# Fitting a minibinder to TrbN, one mutation at a time

Let's begin with an isoleucine. It sits on a helix of our target, the conjugative transfer protein TrbN from Escherichia coli, and side chains of our 63-residue starting minibinder gather around it.

Here is the target: MPYLDIPPAQVERVVCSITAAIKYQVPANIMLAIAEKEGGRPGLENKNRNSNGTYDIGRMQFNTVYLKDLEKYGITEEDVAQPGCYSYDLAAWRIRGHIKNDKGDIWTKAANYHSKKRLNLTRYIVLT

And here is the starting binder: MTRKELKERVKYLLRKIAEKFNPKSREKFEKAIQLISNHTNITNLESLIEALEKMLKPLEAEQ

Predicted starting complex, target first:
Amino acid sequence: MPYLDIPPAQVERVVCSITAAIKYQVPANIMLAIAEKEGGRPGLENKNRNSNGTYDIGRMQFNTVYLKDLEKYGITEEDVAQPGCYSYDLAAWRIRGHIKNDKGDIWTKAANYHSKKRLNLTRYIVLT
Amino acid sequence: MTRKELKERVKYLLRKIAEKFNPKSREKFEKAIQLISNHTNITNLESLIEALEKMLKPLEAEQ
Repeated sequence: MPYLDIPPAQVERVVCSITAAIKYQVPANIMLAIAEKEGGRPGLENKNRNSNGTYDIGRMQFNTVYLKDLEKYGITEEDVAQPGCYSYDLAAWRIRGHIKNDKGDIWTKAANYHSKKRLNLTRYIVLT
Repeated sequence: MTRKELKERVKYLLRKIAEKFNPKSREKFEKAIQLISNHTNITNLESLIEALEKMLKPLEAEQ
């Protein structure tokens, strides 16, 4: 039986979304949906900075403003920019935080991953 | 279904999906299977099963 010729990024998205969802107790269907919406932009190629100098990194478009809070754990831009599951793990951690702390139904809370940047940052990634 | 039965269903589905990919990709699926085996408190297993069944169904049409 010949194997399917599926791009490595699609395999990575499926596997990493499921493993991150398990680790951080995010419903896997929500994690897959968010990963699909963010999807497919690896590395630091997108260096369009907003007025405060932040930008989004990696497969899950993790915003650099959150890396300041993570410096004490040794997490770097290179960690987030790499292919592989790490950016999905960070995204799931943030999404779990929204599910735990925010108001509304679970889809609204998970969608805050895109839309809840700092108030002064304007909506450079917004779920609408 | 019990939580143990749900976990076994997830692992079965992941193995079936992994069979459709090249051997190098299968190692990545095995990491997910091991994670499921080692964790006792996995949220929303029924939604995960539904997502995996949806992925697998078109792949099985290749047989």

Every structure, and every verdict on whether binding rises, falls or holds, is computed rather than measured. Each round makes one mutation in the best binder so far, which we'll call the template.

## Round 1: L14F

L14, in the binder's first helix, only grazes target I18. The L14F variant's affinity is estimated to be lower than the template's. No reliable bound arrangement emerges, so we can only suspect that the ring lacks room. We keep leucine.

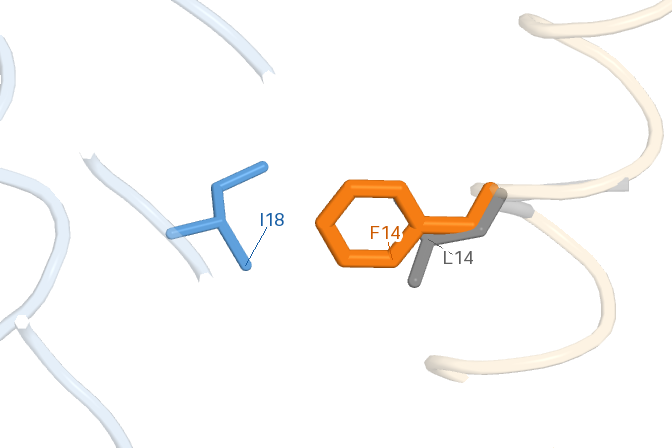
L14F near target I18, with the old side chain gray, the new one orange and the target's residues blue. Only one of the repeated predictions is pictured each time, with dashes for its possible hydrogen bonds; the text goes by what most predictions agree on, which may be fewer bonds.

## Round 2: L35W

L35, in the binder's second helix, rests against target T19 and I22, our opening isoleucine. Should L35W be adopted, the target is expected to be held more weakly. The variant cannot be placed with confidence, perhaps because tryptophan is too bulky here. Leucine stays.

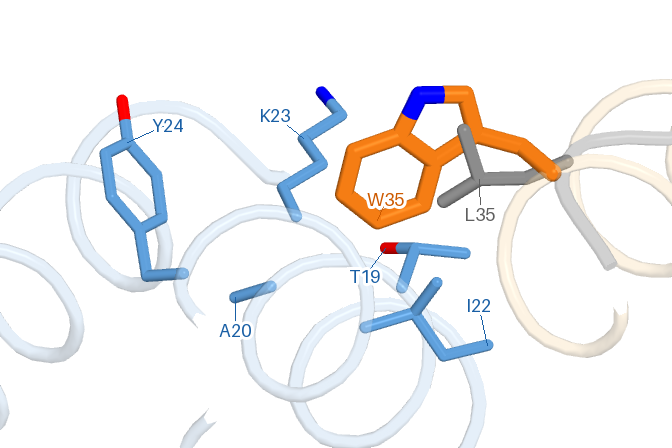
L35W beside target T19, A20, I22, K23 and Y24.

## Round 3: P58R

P58, in the binder's third helix, makes no lasting target contact. The prediction for P58R is greatly improved binding, and it becomes the template.

The arginine just reaches target E36. Elsewhere, binder L14, F21 and F29 gain contacts with target I18, Q10 and V11, respectively, while binder L59 and E62 leave target L4. Opposite charges may help, but so light a touch hardly explains the gain. Removing proline may also let the helix settle.

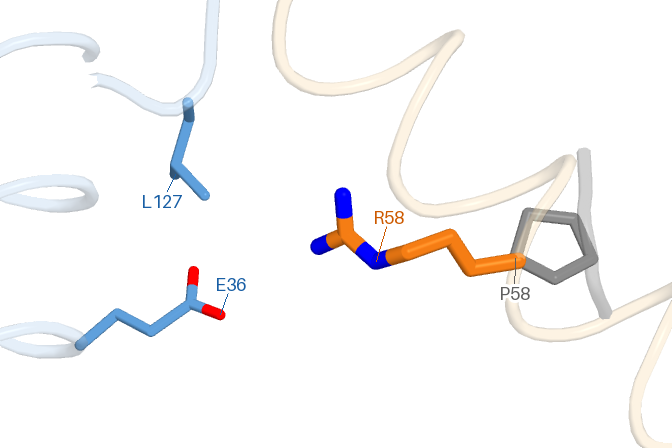
P58R with target E36 and L127.

## Round 4: M55E

Binder M55, in the same helix, lies against target V14 and L32. Following M55E, the binder is predicted to bind far more weakly. There is no trustworthy pose to inspect, but burying a charge against hydrophobic side chains is probably costly. We keep methionine.

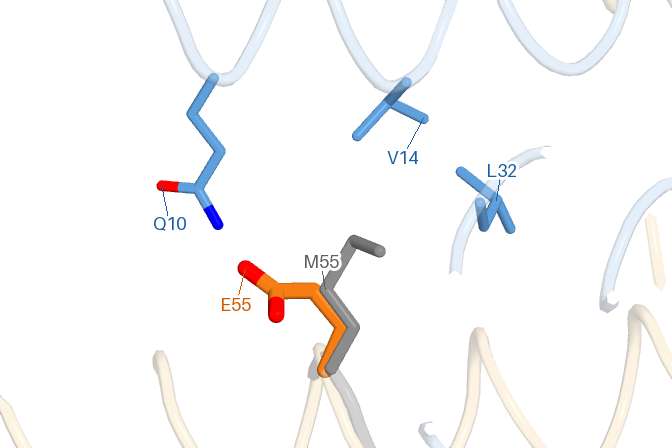
M55E with target Q10, V14 and L32.

## Round 5: S25Y

Next comes S25Y, in the binder's second helix, where serine touches target V11. The result is modelled as a tighter binder than the template, and we carry it forward.

Tyrosine keeps target V11 and adds P7 and P8. Aromatic rings pack well on prolines, which plausibly explains the gain. Meanwhile, binder I36 picks up target I18, while binder N22 loses target Y3 and binder L35 loses target I22.

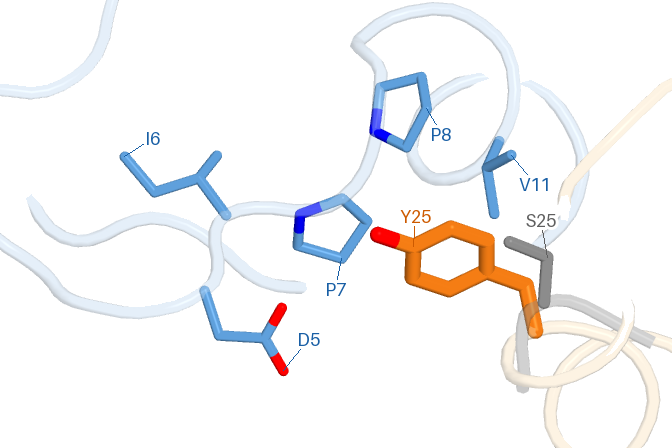
S25Y alongside target D5, I6, P7, P8 and V11.

## Round 6: F21Y

F21, in a binder loop, now nestles against target P8, Q10 and V11. With F21Y, computed target engagement is comparable to the template's. The ring keeps the same partners, and binder M55 gains target Q10. The hydroxyl seems to add little, so phenylalanine stays.

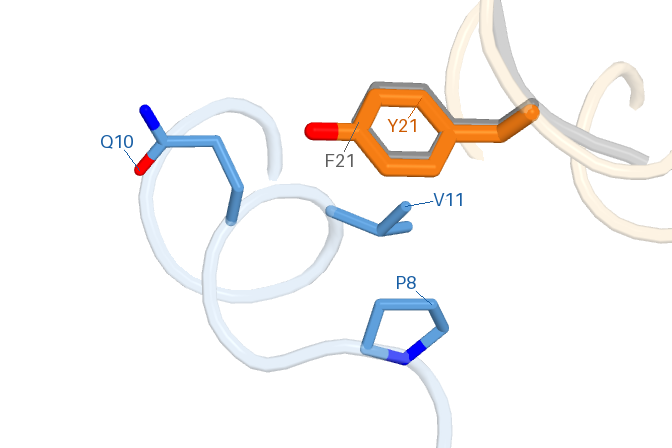
F21Y with target P8, Q10 and V11.

## Round 7: K54R

K54, in the binder's third helix, leans on target T128 and hydrogen-bonds to its backbone. The K54R variant's affinity is estimated to be close to the template's. Arginine makes the same contacts, apparently an even trade of long, positive side chains. We retain lysine.

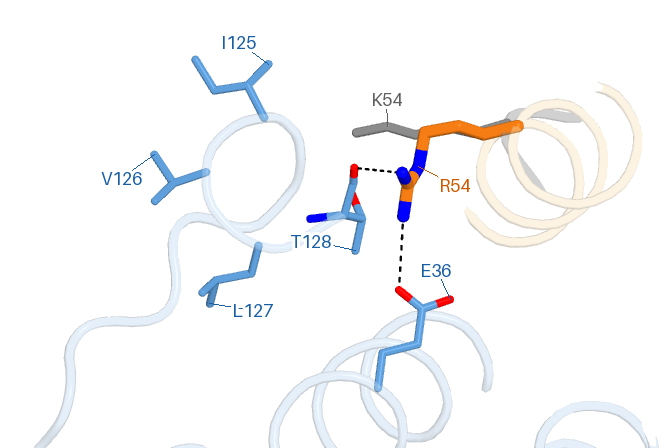
K54R near target E36 and I125 through T128.

## Round 8: T43D

T43, in a binder loop, brushes target P27. Should T43D be adopted, the target is expected to be held about equally tightly. Aspartate finds no stable partner, suggesting that the original touch matters little. The template stands.

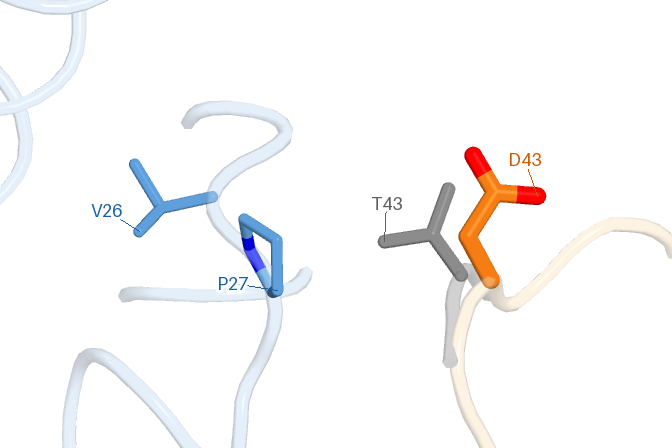
T43D near target V26 and P27.

## Round 9: S47N

S47, in the binder's third helix, meets target N29. The prediction for S47N is essentially unaltered binding. Asparagine keeps that partner. Binder A32 gains target V15, while binder I36 and I42 lose target I18 and I22, changes that may offset each other. Serine stays.

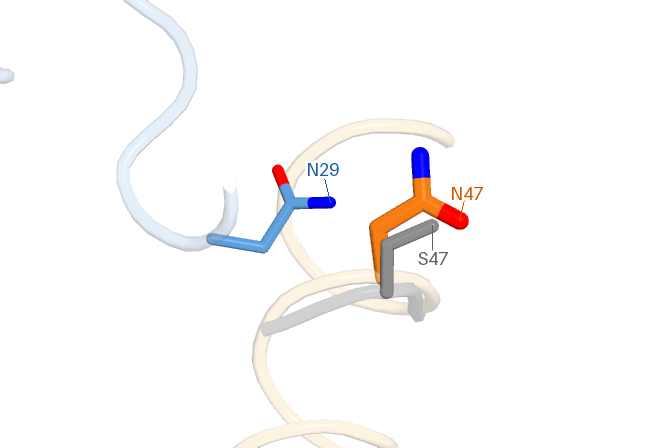
S47N beside target N29.

## Round 10: L35Y

In the current template, binder L35 rests on target T19 alone. Following L35Y, the binder is predicted to bind more weakly. Tyrosine reaches target T19, I22 and K23, and binder A32 gains target V15. However, binder F21 loses target P8, and binder K28 loses target V15. Accommodating the ring may loosen packing elsewhere, and we keep leucine.

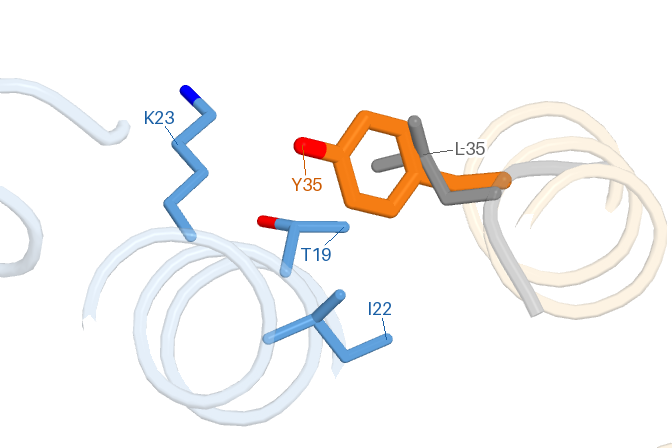
L35Y with target T19, I22 and K23.

## Round 11: I36G

Now consider I36G, in the binder's second helix, where isoleucine presses against target I18. The result is modelled as a far looser binder than the template, with no dependable pose. Glycine removes a hydrophobic side chain and tends to destabilize helices, and either effect could be responsible. Isoleucine stays.

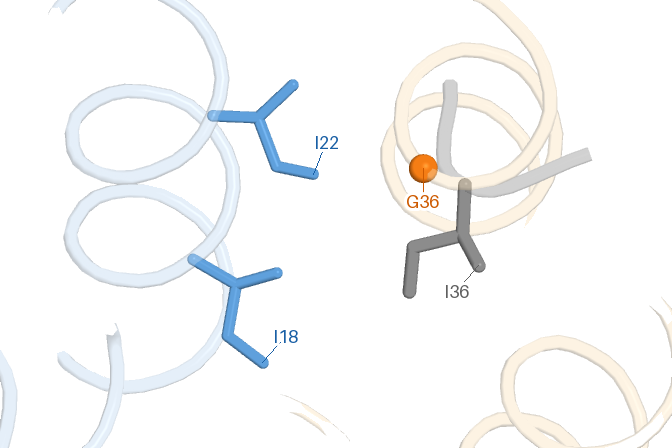
I36G with target I18 and I22.

## Round 12: F21V

The ring of binder F21 spans target P8, Q10 and V11. With F21V, computed engagement is sharply reduced relative to the template.

Valine holds only target V11, and the binder shifts. Its K20 gains a backbone hydrogen bond with target L4 and its P23 meets target Y3, but its K24 loses a salt bridge to target D5 and its F29 leaves target V14. Since tyrosine is tolerated here, the aromatic ring is probably what counts. We keep phenylalanine.

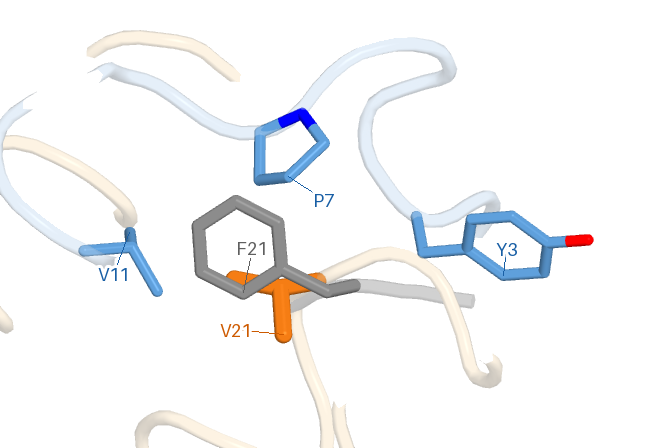
F21V with target Y3, P7 and V11.

## Round 13: K54N

Binder K54, you'll recall, both touches target T128 and hydrogen-bonds to its backbone. The K54N variant's estimated affinity is about the same as the template's. Yet the shorter asparagine has no persistent target contact, so that hydrogen bond appears dispensable. The template is unchanged.

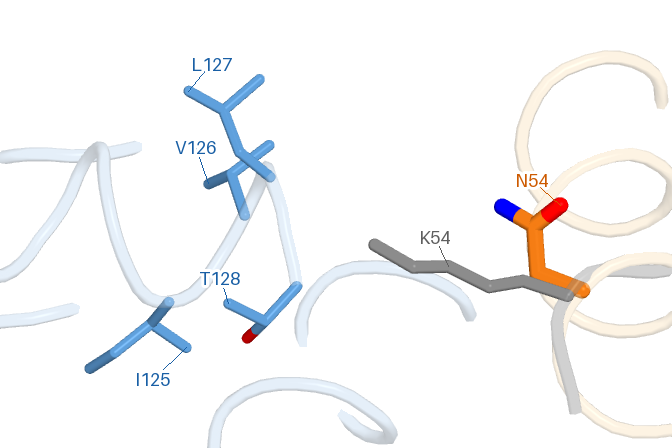
K54N near target I125 through T128.

## Round 14: L35F

We return to binder L35, lying on target T19. Should L35F be adopted, the target is expected to be held more weakly.

The ring covers target T19, I22 and K23, and the binder moves. Its K28 and I36 gain target V11 and I22, and its N44 hydrogen-bonds to the backbone of target A21. But its L14, F21 and K24 lose target I18, P8 and D5, respectively. Every aromatic tried here fares worse, suggesting that a ring disturbs the wider fit. Leucine stays.

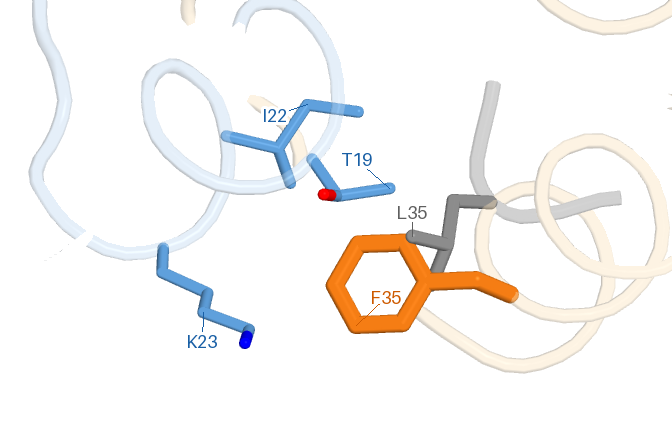
L35F with target T19, I22 and K23.

## Round 15: L59P

L59, late in the binder's third helix, has no consistent contact with the target. The prediction for L59P is practically unchanged binding. Proline finds no partner either, and any distortion may fall beyond the part of the helix that meets the target. We retain leucine.

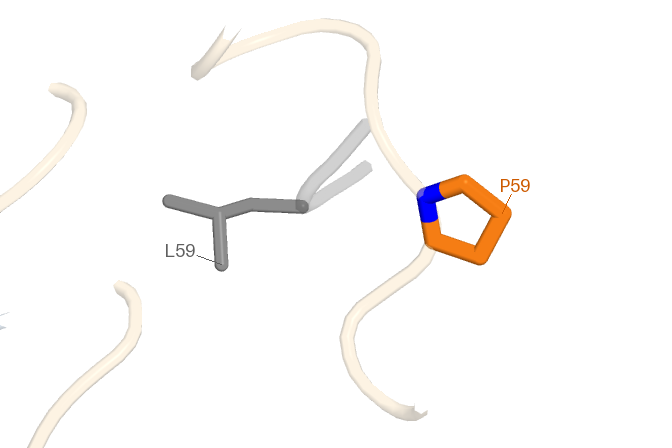
L59P, with no target residue close enough to be drawn.

## Round 16: L48F

We turn to L48F, in the binder's third helix, where leucine sits on target A28. The result is modelled as a looser binder than the template.

Phenylalanine keeps target A28 and adds I18, while binder L35, T43 and A51 gain target I22, P27 and N29. Yet binder I36 loses target I18, and binder F21 loses target P8. The ring may displace better-fitting neighbours, and leucine stays.

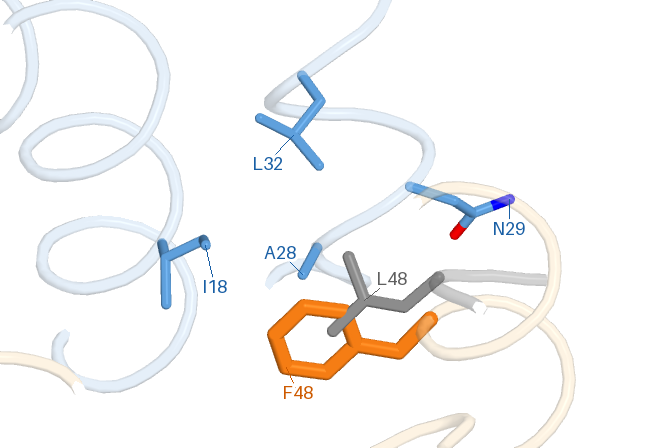
L48F among target I18, A28, N29 and L32.

## What TrbN wants from a binder

The best design carries P58R and S25Y. It is predicted to bind far better than the start, with a confidently modelled interface in which binder R58 forms a salt bridge with target E36.

Here is its sequence: MTRKELKERVKYLLRKIAEKFNPKYREKFEKAIQLISNHTNITNLESLIEALEKMLKRLEAEQ

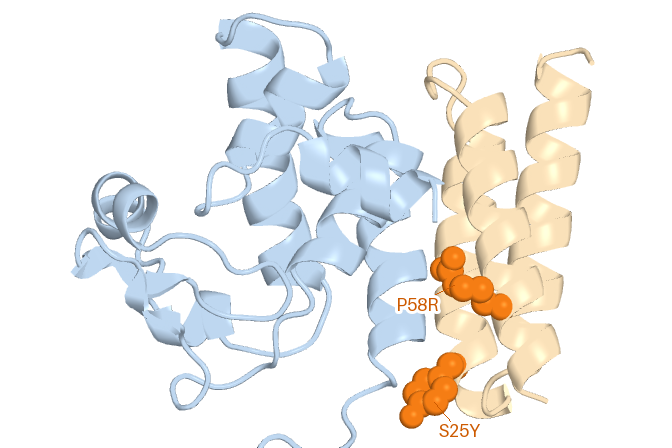
The whole final complex, with the target pale blue, the binder pale orange and the side chains from S25Y and P58R as orange spheres.

The predictions favor a largely hydrophobic binder face. They like aromatic rings at binder positions 21 and 25, covering target P7, P8, Q10 and V11, and arginine over proline at 58, opposite target E36. They also favor keeping binder L14 and I36 on target I18, L35 on target T19, L48 on target A28 and M55 on target V14. Binder F29's packing and binder K24's salt bridge belong to this interface too, though neither is tested directly.

The mutations tried at binder positions 43, 47, 54 and 59 make little predicted difference. What the predictions discourage is aromatic bulk at 14, 35 or 48, shrinking 21 to valine or 36 to glycine, and a negative charge at 55. So when a larger side chain reaches more of this target, always ask what the rest of the binder gives up.